How does a protein take hold of a surface where acidic side chains lie among hydrophobic ones? Covering a carboxylate strips away its water, a cost that must be repaid by charge pairing, hydrogen bonding or nearby packing. That was the problem posed by a site on an SMI1/KNR4 family protein from Pseudomonadota.

The target sequence was: MTIQGLVNVLTPPGSPFESGHGKRWPKFEGEIAFPADYIEFINVYGSGRIADFVVIFNPFSNDEGTNFFEQFKQVLEDFRFLEASGGCYNYVVYPEAEGLIPVGVTDNGDYLFWVFDADINSDEWLTAMVSARSPEAEYFNCGLGRLLESVLSGEVKAKSLPDCFPGLIDFEPL

The starting binder was this nanobody: QVQLQESGGGLVQPGGSLRLSCAASGTIVGETFMGWYRQAPGKERELVASILSSGIPRYAESVEGRFTISRDNVKNTLYLQMNSLKPEDTAMYYCRDKRRDSWGQGTQVTVSS

The two are predicted to dock like this:
Amino acid sequence: MTIQGLVNVLTPPGSPFESGHGKRWPKFEGEIAFPADYIEFINVYGSGRIADFVVIFNPFSNDEGTNFFEQFKQVLEDFRFLEASGGCYNYVVYPEAEGLIPVGVTDNGDYLFWVFDADINSDEWLTAMVSARSPEAEYFNCGLGRLLESVLSGEVKAKSLPDCFPGLIDFEPL
Amino acid sequence: QVQLQESGGGLVQPGGSLRLSCAASGTIVGETFMGWYRQAPGKERELVASILSSGIPRYAESVEGRFTISRDNVKNTLYLQMNSLKPEDTAMYYCRDKRRDSWGQGTQVTVSS
């Protein structure tokens, strides 16, 4: 899986901040490799803001708000609490089958997720978005790199993104 | 309690087609994560196709382009349309509700000249 289509739409920074390049990548939950397109994204872009609106969580970030493992823990706890509090949701969270794994966030508190499936390679996980104000997940038939390319190019209009998204298509390192 | 009953298996020549059905009760196929698995003699059970609750289908590489997973919410039934069958597709085929980890009893598909 490659992110070349994303690179054509979103110019990588010259000096990526918190790049994963040359680093030992951890396993997700101790035994699952991260999707290859995500690894490539973090290696090429590092931590930053996509179109001044979207942040993709990074395992190598020193900031709790952008660190993948910190946000994974916090976001899942928040969703489980909402569900236990009587929320009516049409999705589940990791480690349930088809459960959502948080991988990014917008300035409006909307989340980007992988869709977990223990029976397939992580390179084949699909994606979803959940708006902060909606009990419903929007599922996409693609991985993270392709989703980002598609919403930035306008090929896909995601419900969780404003109609004016994207404005300026750029990547600003944090 | 979830109950899943597969049918539609049989003997077919290479290049032929079969449609498998999985009638469900105790679960709603259109609202859960369903899959078809197969197990050939002496091999481990493997995922063939799945359909997310959203309706998005996924396929193993070995069957992509030849098999189609679908569901009928009125009949509460999951389907696997199998075209261009090969001897390598010979296996016991199982329906599964992946969220509840419930399995059917299986239906045999044999592809032989």

Numbering ran sequentially along each chain, with no antibody scheme. Every structure, and every verdict on whether binding rose, fell or held, was computed rather than measured. Each design was made from the best so far, the baseline, and compared with it.

## Design 1: F33->W + L52->M

In the binder, F33 of CDR1 rested against the target's A97, E98 and D117, and L52 of CDR2 also touched that E98. With both replaced, predicted affinity fell sharply. No reliable bound arrangement emerged, and neither replacement could be blamed alone.

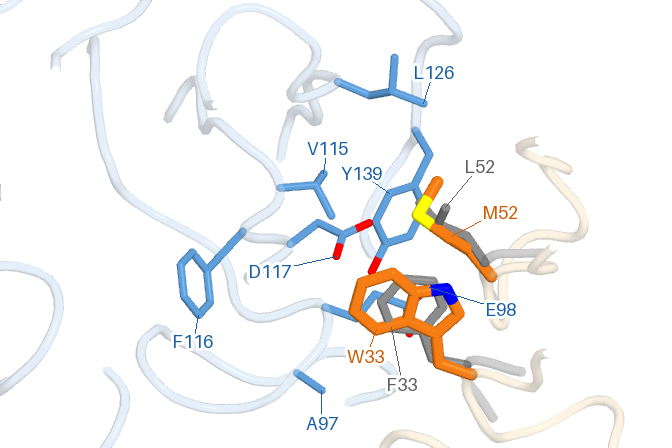
F33->W + L52->M, with old side chains in gray, new ones in orange, and target residues including A97, E98 and D117 in blue. Dashes in these pictures mark polar contacts in a single prediction; some don't hold up in repeat predictions, and the text doesn't count them.

## Design 2: K98->R

The binder's K98, in CDR3, formed salt bridges with target D117 and D119. Arginine came out far behind in the prediction. It made the same bridges, so the contacts did not explain the loss.

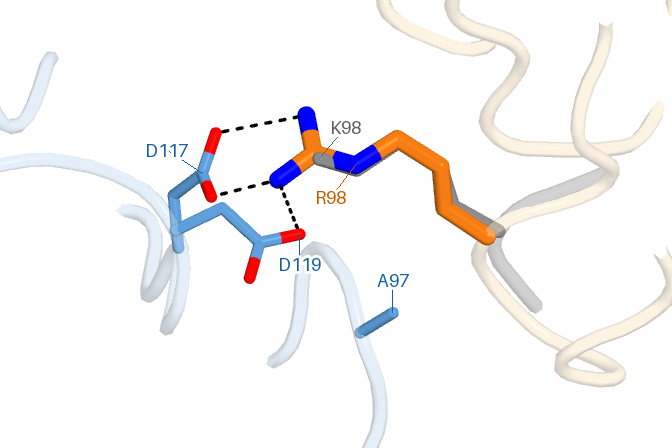
K98->R beside target A97, D117 and D119.

## Design 3: S54->P

In CDR2, the binder's S54 lay against target Y139. Proline was predicted to strengthen binding, and this design became the baseline. The contact with Y139 persisted, so the benefit may have come from proline's ring holding the loop in a suitable shape.

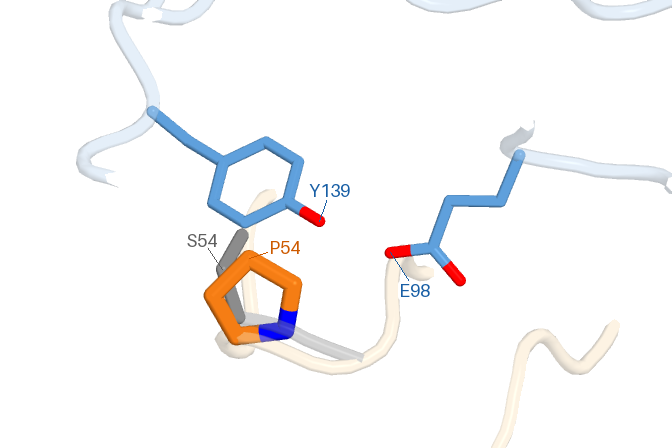
S54->P with target E98 and Y139.

## Design 4: R99->W

The binder's R99, in CDR3, touched target V92 and paired its charge with target E98. Tryptophan was predicted to weaken binding greatly. It lay against target V92, A97 and E98 and hydrogen-bonded to the A97 backbone, but these contacts apparently could not repay the lost salt bridge.

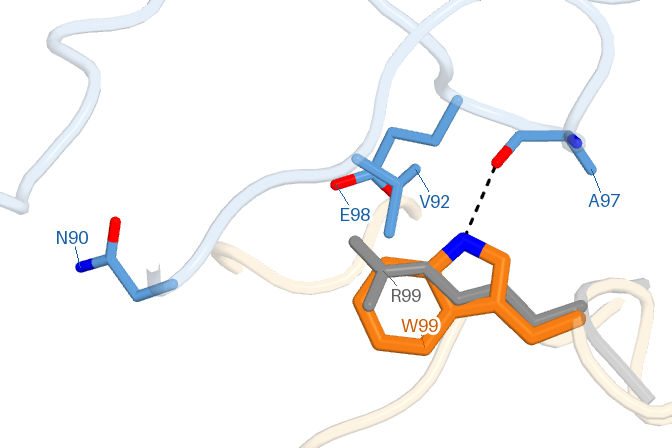
R99->W among target N90, V92, A97 and E98.

## Design 5: P54->Y

The binder's new proline, resting on target Y139, gave way to tyrosine. Predicted affinity fell steeply. Tyrosine still touched Y139, which suggested that compactness or loop shape mattered more here than pairing aromatic rings.

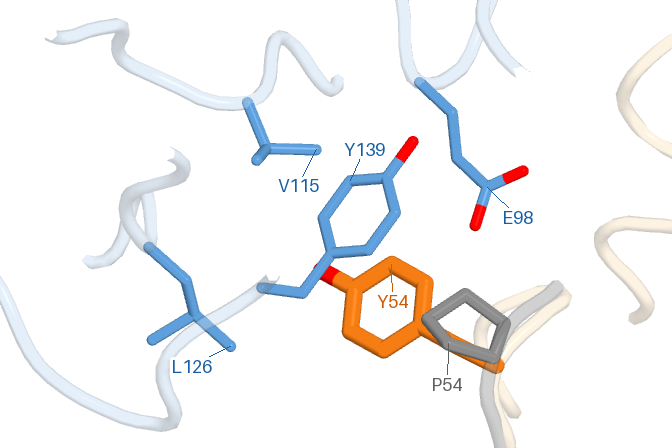
P54->Y near target E98, V115, L126 and Y139.

## Design 6: L52->Y

The binder's L52, whose partner was target E98, was now replaced alone. Tyrosine came out ahead in the prediction and joined P54 in the baseline. It spread across target E98, V115, D117 and L126 and hydrogen-bonded to D117, although binder R99 left target V92. A ring tipped with a hydroxyl probably suited this partly greasy, partly acidic patch.

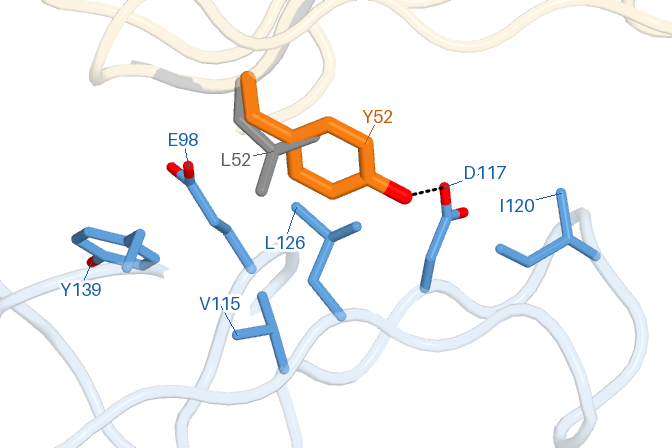
L52->Y among target E98, V115, D117 and L126.

## Design 7: F33->A

This replacement removed the binder ring that covered target A97, E98 and D117. Predicted affinity was about unchanged, and the baseline kept F33. Alanine touched target E98 and made a backbone hydrogen bond to it, while binder L47 reached target D119. Those gains may have offset packing lost at binder Y52, I56 and R58.

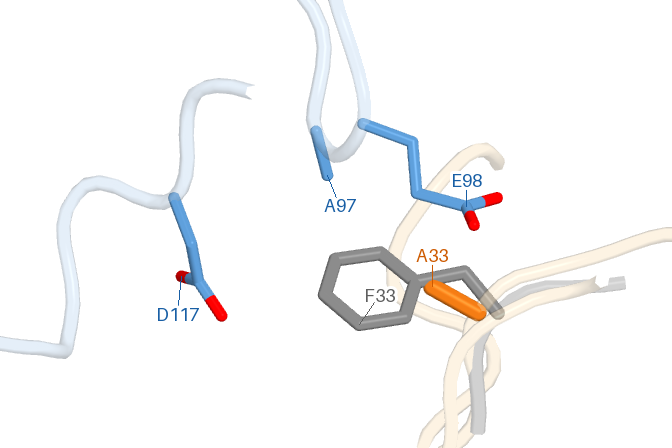
F33->A beside target A97, E98 and D117.

## Design 8: S53->R + K98->E

In CDR2, binder S53 hydrogen-bonded to target E98 through backbone and side chain, while binder K98 bridged target D117 and D119. The pair of replacements came out far behind in the prediction. The nanobody could not be placed with confidence. Charge repulsion was a plausible cause, but the effect of S53->R was not isolated.

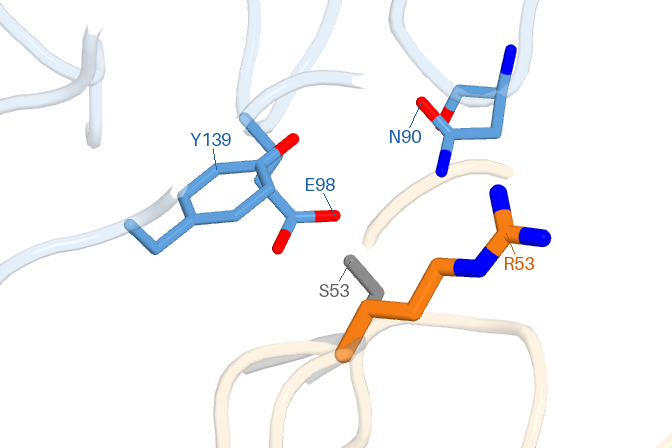
S53->R, laid onto the earlier design's pose, with target N90, E98 and Y139.

## Design 9: S53->A

Here binder S53 gave up the hydroxyl that bonded to target E98. Predicted affinity fell a long way. The backbone hydrogen bond survived, but the side-chain bond vanished and binder Y52 stopped packing against target D117. The hydroxyl therefore seemed an important partner for the target's glutamate.

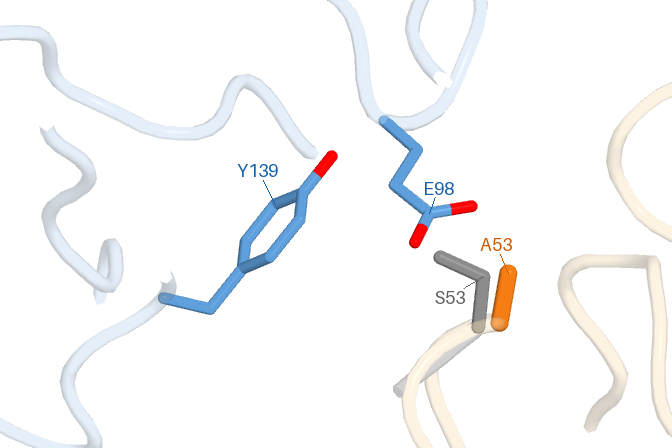
S53->A next to target E98 and Y139.

## Design 10: I56->V + R96->K

Binder I56, in CDR2, touched target L126, Y139 and N141, and binder R96, in CDR3, formed a salt bridge with target D119. Together the replacements were predicted to weaken binding. Lysine kept the bridge, but valine fell short of Y139, and binder Y52 lost its packing against target D117. Looser packing was a possible reason, though either replacement could have contributed.

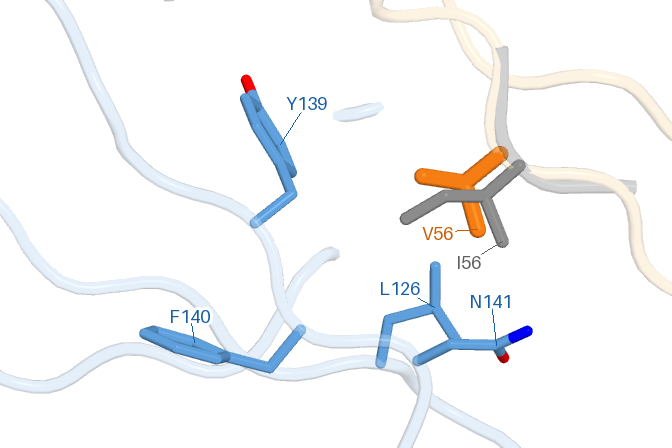
I56->V with target L126, Y139, F140 and N141.

## Design 11: K98->E

The binder lysine that paired with target D117 and D119 now had its charge reversed with no accompanying replacement. This was predicted to weaken binding severely. No dependable complex was found, probably because glutamate repelled those aspartates.

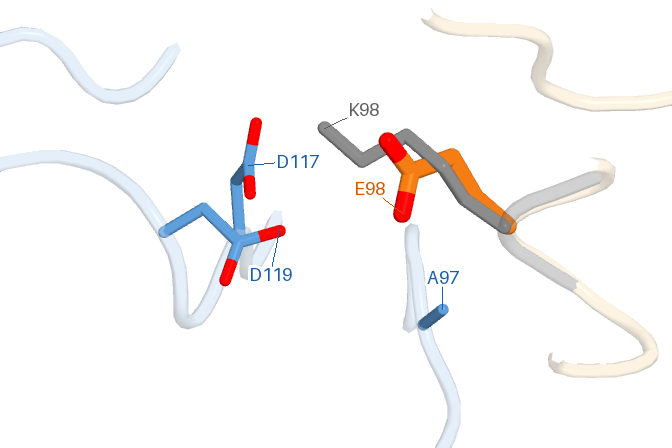
K98->E, laid onto the earlier design's pose, near target A97, D117 and D119.

## Design 12: Y52->K + R99->P

Binder Y52 covered target E98, V115, D117 and L126 and hydrogen-bonded to D117, while binder R99 paired with target E98. With both exchanged, predicted affinity fell heavily. The binding geometry was uncertain. Losing the ring, losing the salt bridge or constraining CDR3 could each have played a part.

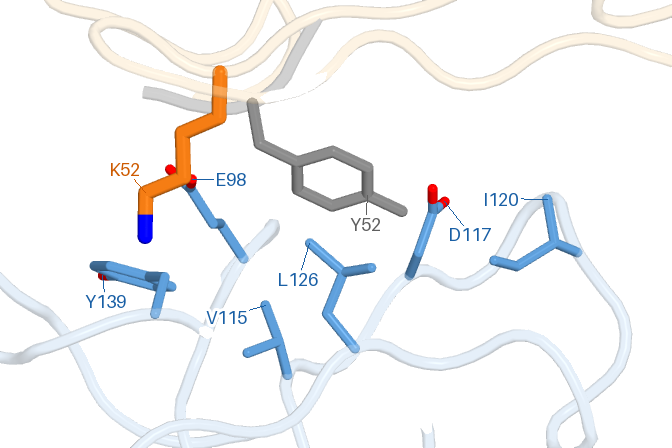
Y52->K, laid onto the earlier design's pose, among target E98, V115, D117 and L126.

## Design 13: Y52->S

The same binder tyrosine, spanning target E98, V115, D117 and L126, was shortened to serine. The design came out far behind in the prediction. It yielded no trustworthy placement, suggesting that a hydroxyl could not serve without the ring's reach and hydrophobic surface.

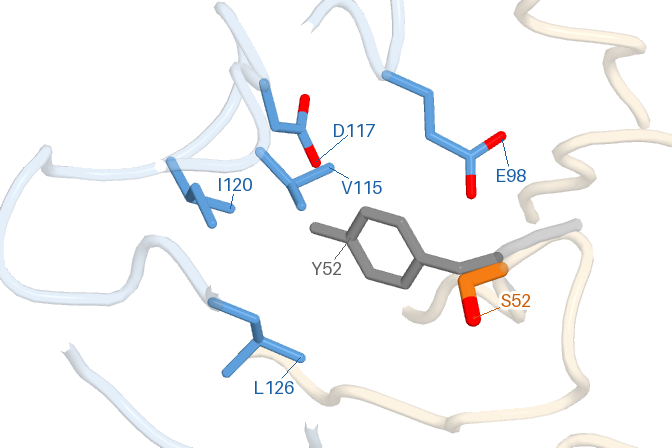
Y52->S with target E98, V115, D117, I120 and L126.

## Design 14: F33->P

Proline took the place of binder F33, which lay on target A97, E98 and D117. Predicted affinity fell. Proline touched only A97 and E98; binder R99 regained target V92, while binder Y52 and I56 lost target V115 and Y139, respectively. Alanine had tolerated similar losses, so proline's inability to donate a backbone hydrogen bond may have mattered.

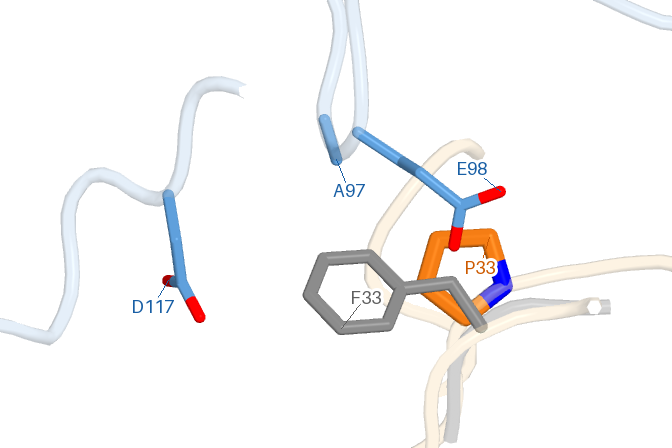
F33->P beside target A97, E98 and D117.

## Design 15: S50->N + R96->S

Binder S50, in CDR2, only grazed target D117, whereas binder R96 paired with target D119. The combination came out behind in the prediction. Asparagine gained a hydrogen bond to D117, but serine made no lasting contact, and binder I56 slipped off target Y139. The lost salt bridge may have outweighed the new bond, though neither replacement was tested alone.

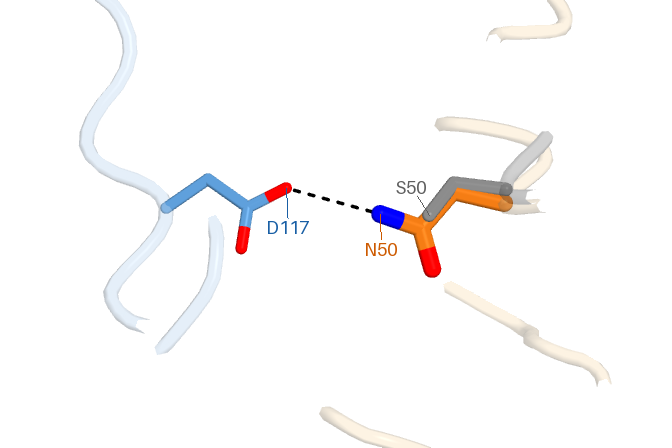
S50->N next to target D117.

## Design 16: G30->S + R58->Y

Binder G30, in CDR1, had no steady partner. Binder R58, in CDR2, formed a salt bridge with target E124, hydrogen-bonded to its backbone and to target N141, and touched target L126. Predicted affinity rose, and both replacements entered the baseline.

Serine made no stable contact either, while the new tyrosine lay against target I120 and E124, and binder Y52 lost its contacts with target D117. Aromatic packing may have repaid the lost polar bonds, but an indirect effect of the serine could not be excluded.

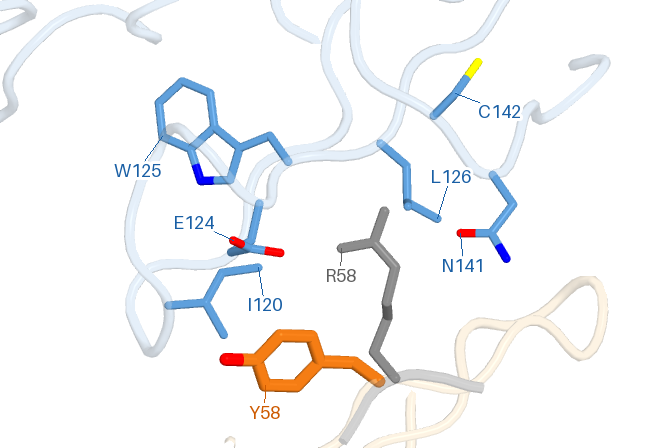
R58->Y among target I120, E124, L126 and N141.

## Design 17: P54->A

The binder proline against target Y139 was exchanged for alanine. The prediction came out about level, so P54 stayed. Alanine also touched Y139, and binder R99 gained packing against target E98. Set beside serine and tyrosine, this suggested that a small nonpolar side chain mattered more than proline's rigidity.

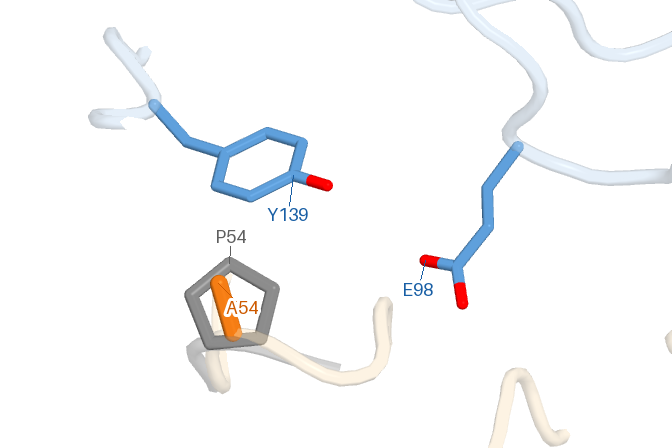
P54->A with target E98 and Y139.

## What this target asked of a binder

The overall best was design 16, carrying G30->S + L52->Y + S54->P + R58->Y. It came out far ahead of the start in the prediction, with a confidently modelled interface.

Its sequence was: QVQLQESGGGLVQPGGSLRLSCAASGTIVSETFMGWYRQAPGKERELVASIYSPGIPYYAESVEGRFTISRDNVKNTLYLQMNSLKPEDTAMYYCRDKRRDSWGQGTQVTVSS

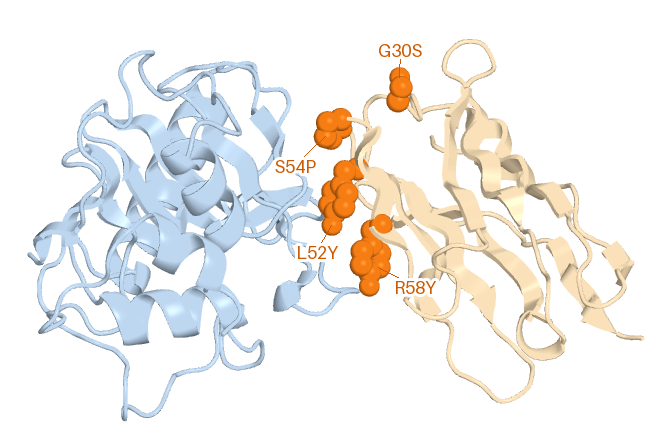
The whole final complex, with the target in pale blue, the binder in pale orange, and side chains that differ from the start as orange spheres.

The predictions favored a positively charged CDR3 facing the target's acids: R96 at target D119, K98 at target D117 and D119, and R99 at target E98. The binder's framework residues Y37 and L47 also met D119, but were never varied.

In CDR2, they favored tyrosine at 52 over target E98, V115 and L126, serine at 53 bonding to target E98, and proline or alanine at 54 against target Y139. Isoleucine at 56 and tyrosine at 58 extended the packing, although the evidence for each came from paired replacements. In CDR1, position 33 accepted phenylalanine or alanine.

On the binder, the predictions argued against proline at 33, serine at 52, losing the hydroxyl at 53, a bulky ring at 54, and removing or reversing CDR3's positive charges. Even keeping the charge was no guarantee, since at binder position 98 they strongly preferred lysine to arginine.